# Refining a minibinder against a bacterial Gfo/Idh/MocA oxidoreductase

The starting design is a 93-residue minibinder that lays its first strand alongside a strand of its target, a bacterial Gfo/Idh/MocA family oxidoreductase.

Target sequence: MLAASTQTGHSVIGLQGRLNPSVRRAAQIIAEGRIGRPLNARVVSTSSAFGAASTSAYEYFEKEESGASLLTITAGHTLDLVEALLGEITAVDARTETLWPHPQLLDTGGQARREVPDHVDVLARTTTGAIVTADVVGGVPPEDADFRFELRGTDGWLTLTGGTLYGVQGGDLSLASSISFAAPDKPAAPATTASPALNVAELYACLVRDLQTGSRSAPDFAHARHNTDLMAAVSQAARSGRRWTSANS

Starting binder: GRRGLRPLATVVFNDLRMLLAGVDAPDEDAAAVRALRQSVEFLARHPGPAIRSIRVRQRPGRVRYDVELDDEVLVLDAELFPDRPITRIYERR

Predicted structure:
């Protein structure tokens, strides 16, 4: 039957990290109330970009107008994952820093001028009432890459860990919890689950399912607009030194 | 191109090339092609959709996958722009 597929012509955004099988299982556990009410979360997220060095091929990341910064991409994916698990962020205190203002271009010997943050710290409140701290760190070598999400609720806890080589967007997120749960549904793959391509495949699988069932589970452009507005709110809170709240937006 | 294809969706990747930062690729187009190829390989093994076959056609700056399902073909037509890869998704009857 094609009726559902003809109704699904729409715009979709690649915020695919929220579709990782471990993330989806965590979201299910939280939504079913199995760890009670969310209380607090701690998040660490790294990127190998935005360190002391770069190359000319990636120099455009350093320009604010590119929209491809640690804030808009790495913090964007990190906070999108927080929102997938804990509901929309409604308040933000933030600090950003540019710790390496003139990264060296290793392929040319020149320097770039960094117009964007290479470090982002956020204190947030979500609609579920949770307090979240997020530390987003640029310039971390791939071998030291890390992602950790640690959540406590009134009746238990869960963690998502991984990020080998690729940080928050890696496919190797592993779920642990104080409660038992069914293993996340992962593609049958012989060796590597670290590749970001695993999460992209989850997005495509989501779209195939939407085609077949008429559902709309893939993140759309309204979701993208929300994430963009949230990153602007983080930047505003950091620049002003004052808390941003969604009540005034 | 688009003869016999009904548009279903457009997927814009926030930054597929940054997802692969640190990947040894000769340029950004090569990184995007690798990421897309790997994702289709994972999709072929995915426990959810019942995929019968995948055909690949590649041209400079563009990659097309025909993903054959039981009752239809899903066409993923990826255009590799400098900063945001876009994949247009069609149904072939």
């Amino acid at each position: 039957m094609l009726a559902a597929s003809t109704q699904t012509g729409h715009s979709v955004i690649g915020l695919q990290g929220r579709l990782n099988p471990s993330v989806r299982r965590a979201a299910q556990i939280i939504a079913e109330g199995r760890i009670g009410r969310p209380l607090n979360a701690r998040v660490v997220s790294t990127s190998s970009a935005f360190g002391a060095a770069s190359t000319s091929a990636y120099e455009y990341f350093e320009k604010e107008e590119s929209g491809a910064s640690l804030l808009t991409i790495t913090a964007g994916h990190t906070l999108d994952l927080v929102e997938a698990l804990l509901g929309e962020i409604t308040a933000v205190d933030a600090r950003t820093e540019t710790l390496w203002p003139h990264p060296q271009l290793l392929d040319t010997g020149g320097q770039a001028r960094r117009e964007v943050p290479d470090h982002v710290d956020v204190l947030a409140r979500t609609t579920t009432g949770a307090i979240v701290t997020a530390d987003v760190v640029g310039g971390v070598p791939p071998e030291d890459a890390d992602f950790r999400f640690e959540l406590r609720g009134t009746d238990g806890w869960l963690t998502l860990t991984g990020g080998t080589l690729y940080g928050v967007q890696g496919g190797d997120l592993s779920l642990a919890s104080s409660i038992s749960f069914a293993a996340p549904d992962k593609p049958a793959a012989p060796a590597t689950t670290a590749s970001p391509a695993l999460n992209v495949a989850e997005l495509y699988a989501c779209l195939v399912r939407d085609l077949q069932t008429g559902s709309r589970s893939a993140p759309d452009f309204a979701h993208a607009r929300h994430n963009t507005d949230l990153m602007a709110a983080v930047s505003q809170a950091a620049r002003s030194g004052r808390r941003w709240t969604s009540a005034n937006s | 191109g688009r003869r016999g294809l009904r548009p279903l969706a457009t997927v814009v990747f926030n930054d597929l090339r940054m997802l692969l930062a640190g990947v040894d690729a000769p340029d950004e187009d090569a990184a995007a092609v690798r990421a897309l190829r790997q994702s289709v390989e994972f999709l072929a093994r995915h426990p959810g959709p019942a995929i019968r076959s995948i055909r690949v056609r590649q041209r400079p700056g563009r990659v097309r996958y025909d993903v054959e399902l039981d009752d239809e073909v899903l066409v993923l037509d990826a255009e590799l722009f400098p900063d945001r890869p876009i994949t247009r998704i069609y149904e072939r009857r």

Binder Leu8, Thr10 and Val12 form backbone hydrogen bonds along the target from Gly9 to Gly14. Binder Phe13 rests against the target helix bearing Val200, Leu203 and Tyr204, and the binder's second helix lies along that same helix. All structures here are computed, and every effect on binding is judged from a modelled interface rather than measured. Each trial alters the incumbent, the best design so far.

1. If the Leu43Pro/Pro47Ala variant were made, would it lose grip on the target? Yes, its predicted grip loosens greatly. Binder Leu43 lies against target Tyr204 and Ala205, whereas proline reaches only Ala201, and binder Ala47 gives up Pro47's contacts with target Asp185 and Lys186. Proline may also distort the second helix here, though either swap could be responsible.

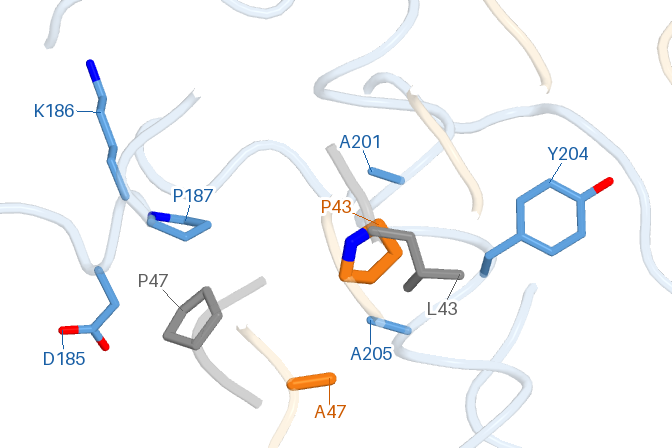
Leu43Pro/Pro47Ala near target Asp185, Lys186, Tyr204 and Ala205, with old side chains gray, new ones orange and target residues blue. Each close-up shows one of several predicted models, with close polar atoms joined by dashes; a bond that most other predictions lack is treated as absent in the text.

2. Could Arg6Lys/Glu72Lys cost the binder some of its grip? Yes, the modelled grip is far weaker, with no reliable placement on the target. Neither binder Arg6, on the first strand, nor Glu72, in a loop, steadily touches the target beforehand, so contacts do not explain the loss.

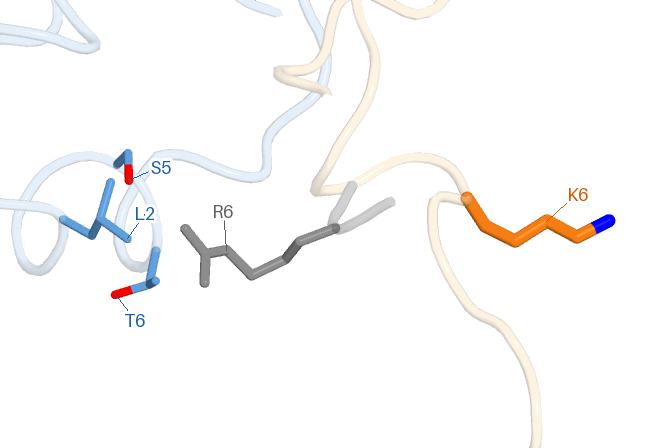
Arg6Lys with target Leu2, Ser5 and Thr6.

3. How does Val11Leu/Asn14Gln change affinity? It is predicted to lower it sharply, leaving the binder's position uncertain. In the incumbent, strand residue Val11 sits against target Val12, while loop residue Asn14 grazes target Ile13 and Ile73. Both swaps lengthen a side chain and may crowd the paired strands.

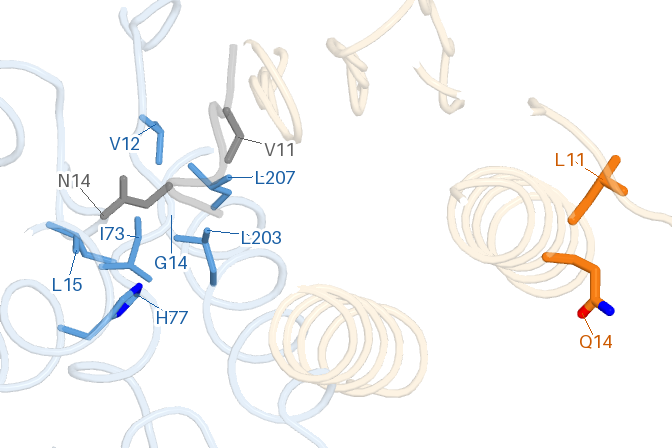
Val11Leu/Asn14Gln with target Val12, Ile73, His77 and Leu207.

4. With a budget only for improved binders, does Leu8Glu/Leu20Thr qualify? It doesn't; computed binding falls steeply, and no convincing complex emerges. Binder Leu8 pairs with the target backbone and touches target Leu211, a greasy neighbour that probably suits glutamate poorly. Binder Leu20, in the first helix, only brushes target Tyr166 before the swap.

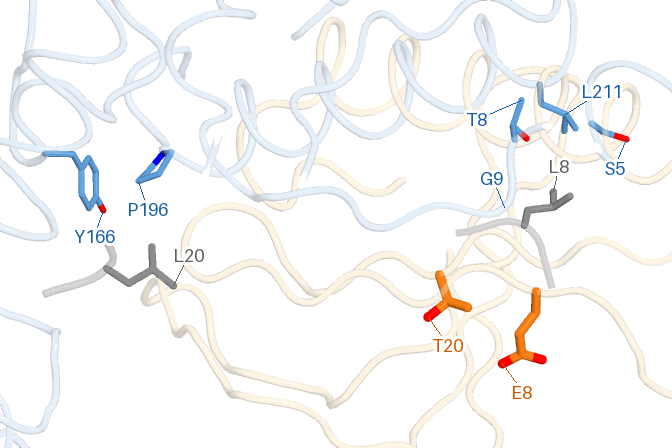
Leu8Glu/Leu20Thr with target Gly9, Tyr166 and Leu211.

5. Would a Val11Met/Leu19Trp variant lose grip? Yes, its expected grip is much looser, and it has no dependable pose. Binder Val11 originally meets target Val12, and first-helix Leu19 meets target Gln169 and Pro196. Another setback with a longer residue at binder position 11 suggests limited room, although the bulky tryptophan could also be to blame.

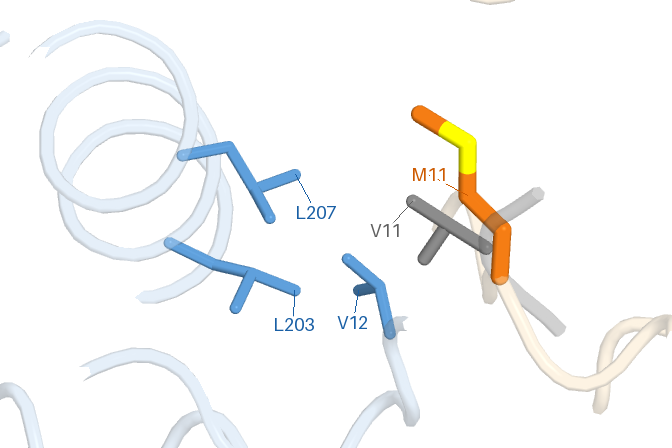
Val11Met with target Val12, Leu203 and Leu207.

6. Could Leu19Pro/Glu28Tyr cost some grip? No, the predicted grip stays about as before, and the incumbent is kept. Binder Pro19 loses leucine's contacts with target Gln169 and Pro196. In the binder's second helix, Tyr28 keeps glutamate's contact with target Tyr58, adds a backbone hydrogen bond to it and reaches target Phe61. The aromatic gain may offset the loss.

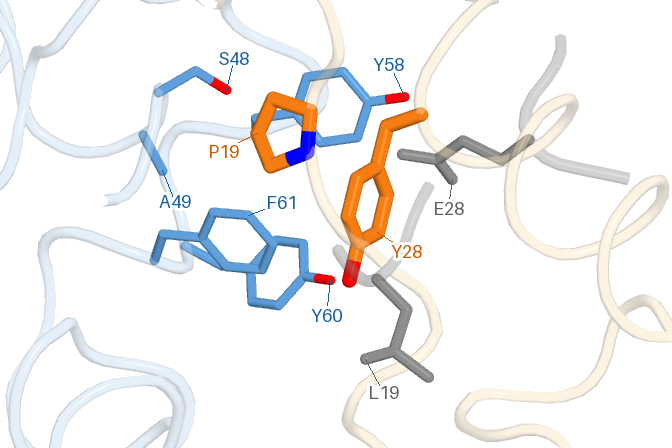
Leu19Pro/Glu28Tyr with target Tyr58, Tyr60 and Phe61.

7. What does Ala9Gln/Pro49Ile do to affinity? Computed affinity drops heavily, and the binder cannot be placed with confidence. In the incumbent, strand residue Ala9 touches target His10, and loop residue Pro49 touches target Ala205. A long polar glutamine may fit the strand poorly, but its effect cannot be separated from isoleucine's.

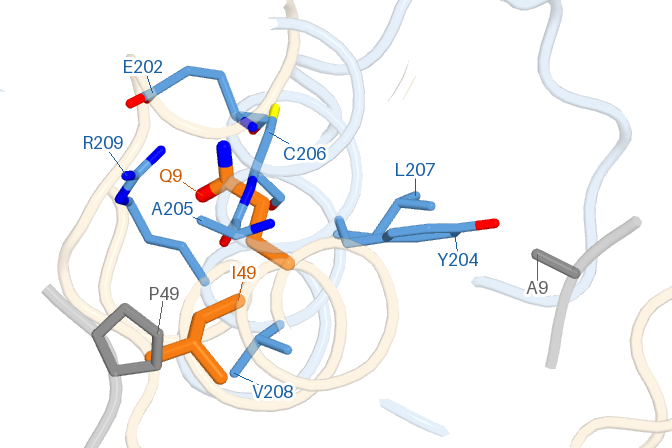
Ala9Gln/Pro49Ile with target Ala205, Leu207 and Val208.

8. If only stronger binders are worth making, does Leu8Phe/Glu28Asp qualify? It doesn't; predicted binding goes far down, with no trustworthy pose. Phenylalanine may be too bulky where binder Leu8 meets target Leu211, and aspartate may be too short to preserve binder Glu28's contact with target Tyr58.

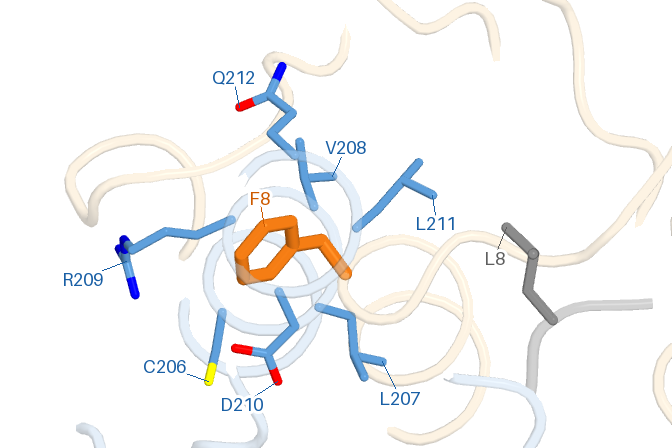
Leu8Phe with target Leu207, Val208 and Leu211.

9. If Leu19Val/Gln38Trp were made, would it lose grip? Yes, its modelled grip loosens. Binder Val19 lacks leucine's contacts with target Gln169 and Pro196. On the binder's second helix, Trp38 trades glutamine's hydrogen bond to target Ser195 for packing against Ala201 and Tyr204. The binder shifts, perhaps to accommodate the large ring, and its Met18 leaves target Phe50 and Phe61.

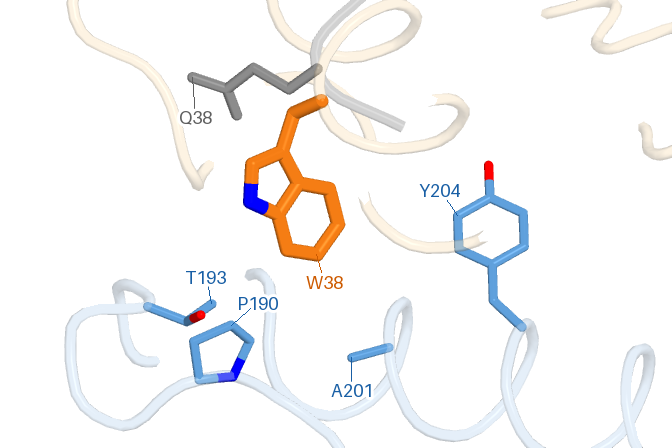
Gln38Trp with target Pro190, Thr193, Ala201 and Tyr204.

10. Could Met18Leu/Ser39Pro weaken the binder's hold? No, the predicted hold tightens, and this variant becomes the incumbent. First-helix Leu18 touches target Gln169 in place of methionine's partners, Phe50, Phe61, Ser69 and Ile73. Second-helix Pro39 keeps serine's contacts with target Ala197 and Val200 and adds Ala201 and Tyr204, a largely nonpolar surface that plausibly suits its ring. Binder Asn14 also gains a hydrogen bond to target His77. Neither swap can take sole credit.

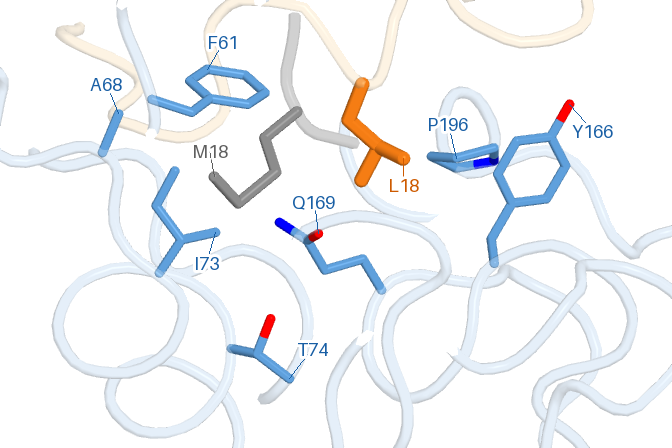
Met18Leu with target Phe61, Ile73, Tyr166 and Gln169.

11. How does Val12Ser/Arg88Lys change affinity? It is expected to lower it greatly, and the pose becomes unreliable. Binder Val12 pairs with the backbone of target Val12 and Gly14, while Arg88, on the binder's fifth strand, hydrogen-bonds to target Gln7. Serine favors strands less than valine does, and lysine may not reproduce arginine's bond.

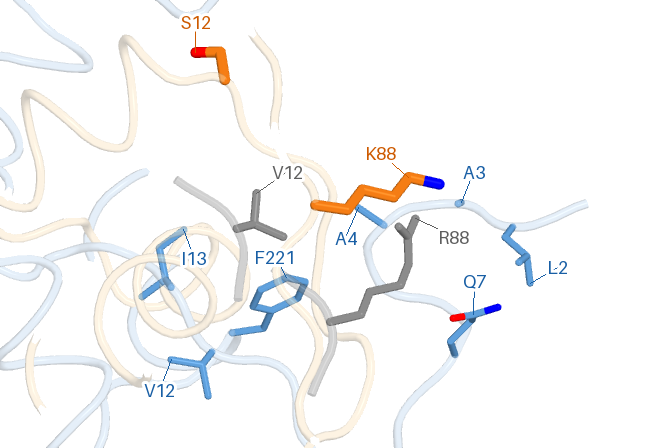
Val12Ser/Arg88Lys with target Gln7, Val12, Ile13 and Phe221.

12. Does Val12Leu/Tyr90His earn a place in a budget reserved for better binding? It doesn't; modelled binding is far poorer, with no settled placement. Binder Tyr90, on the fifth strand, has no lasting target contact, so suspicion falls on binder position 12. Like serine, leucine lacks the branching next to the backbone that may help valine support the strand pairing.

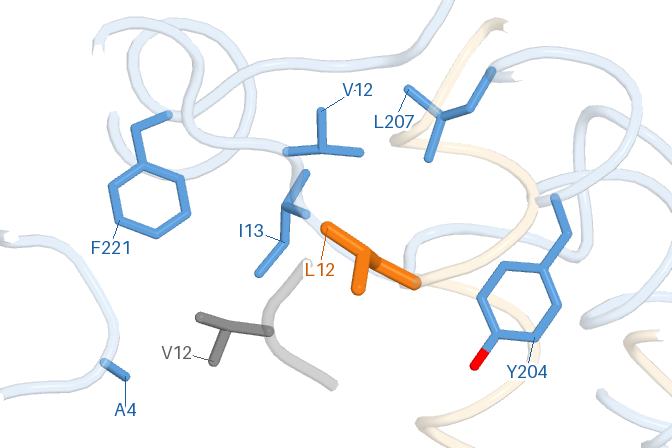
Val12Leu with target Val12, Ile13 and Phe221.

13. Would a Pro49Glu/Phe81Pro variant lose grip? Yes, its computed grip loosens severely. Binder Pro49 touches target Ala205 and Val208, and binder Phe81 touches target Ala4, but neither replacement keeps a steady contact. The pose moves, and binder Asp15 loses its hydrogen bond to target Gln16. Proline, lacking a backbone NH, may disrupt the binder's fourth strand at position 81.

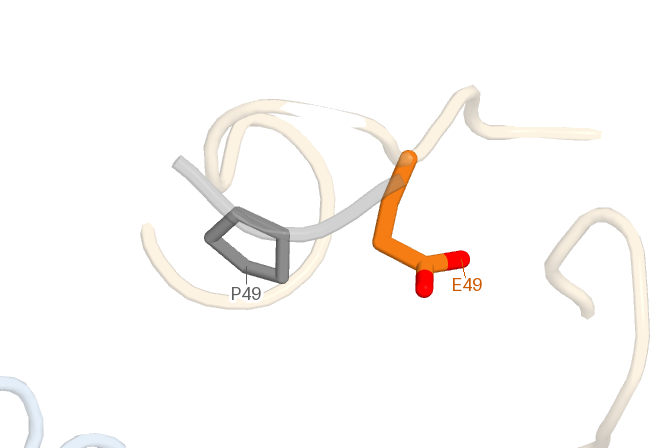
Pro49Glu, with no target residue near enough to draw.

14. Could Pro49Arg/Pro85Met cost the binder some grip? No, the predicted grip tightens, and both swaps pass into the incumbent. Binder Arg49 gives up proline's contacts with target Ala205 and Val208, and fifth-strand position 85 has no steady partner before or after. As the pose shifts, binder Ala9, Thr10 and Val11 gain target Leu207, Phe221 and Tyr204 respectively, while binder Leu8 leaves target Leu211. The new side chains' own contacts do not explain the gain, which may come from this reseating.

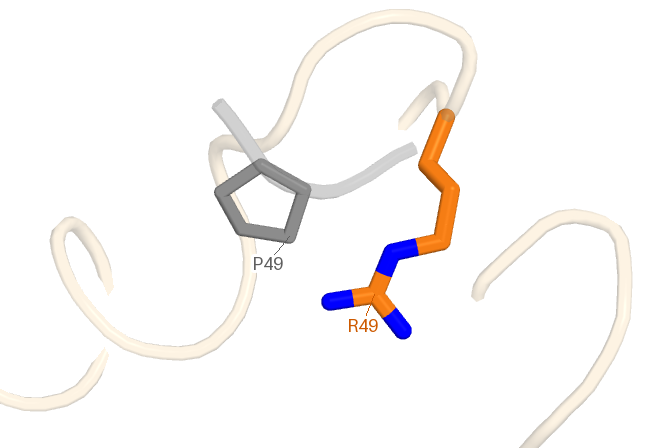
Pro49Arg, with no target residue near enough to draw.

15. How does Gln38Leu/Asp83Asn affect affinity? It is predicted to raise it, making this the incumbent. Binder Gln38 by now rests on target Ala201; leucine keeps that contact and adds Val200, perhaps matching the hydrophobic patch without tryptophan's bulk. In a binder loop, Asp83 only skims target Phe61, Ser66 and Ala68, whereas Asn83, whose amide can donate a hydrogen bond, bonds to Ser66's backbone. Either swap or both may help.

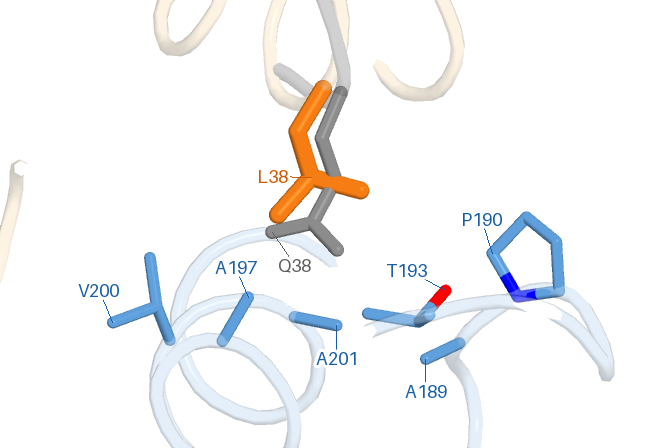
Gln38Leu with target Ala197, Val200 and Ala201.

16. With funds only for improved binding, does Pro7Leu/Glu41Phe qualify? It doesn't; computed binding is about flat, so the incumbent stays. First-strand position 7 grazes target Thr8 and Gly9 with either side chain. Second-helix Phe41 reaches target Pro190 where glutamate has no steady partner, but the added contact brings no clear benefit.

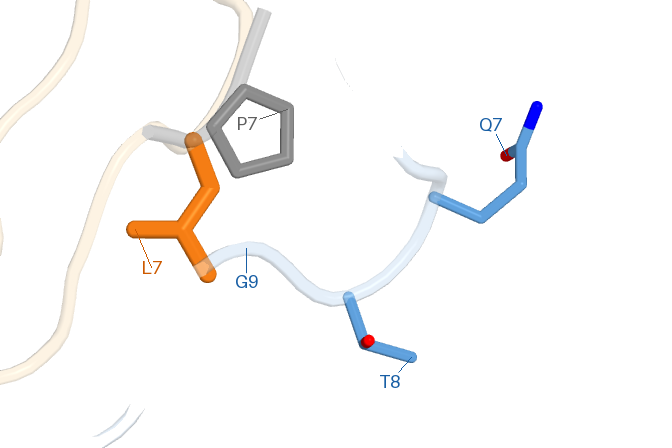
Pro7Leu with target Gln7, Thr8 and Gly9.

The best design overall carries Met18Leu/Gln38Leu/Ser39Pro/Pro49Arg/Asp83Asn/Pro85Met. Its interface is modelled with confidence, and it is predicted to bind far better than the start.

Final binder: GRRGLRPLATVVFNDLRLLLAGVDAPDEDAAAVRALRLPVEFLARHPGRAIRSIRVRQRPGRVRYDVELDDEVLVLDAELFPNRMITRIYERR

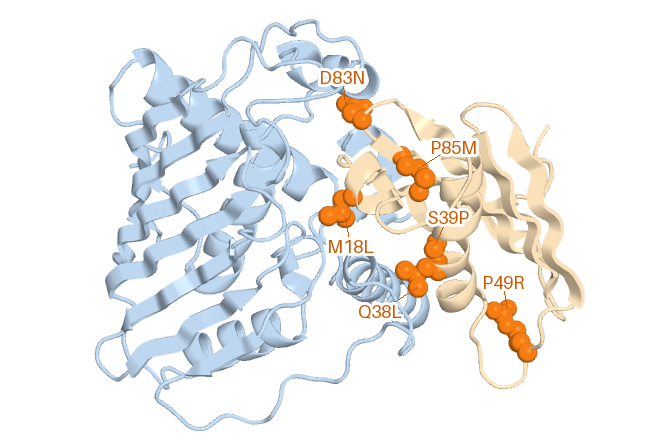
The whole final complex, with the target pale blue, the binder pale orange and side chains that differ from the start as orange spheres.

The predictions favor a binder that pairs its first strand with the target through Leu8, Thr10 and Val12, keeps compact residues at Ala9, Val11 and Val12, and sets aromatic Phe13 against target Val200, Leu203 and Tyr204. They also favor nonpolar cover of that target helix by binder Leu38, Pro39 and Phe42, leucine at binder position 18 beside target Tyr166 and Gln169, and a hydrogen-bond donor at binder position 83 for target Ser66. Binder Arg49 and Met85 are favored as a pair, apparently indirectly.

They argue against replacing binder Leu8, Ala9, Val11 or Val12, against tryptophan at position 38, and against proline at 43 or 81. Because the swaps all come in pairs, each preference at a single position remains an inference.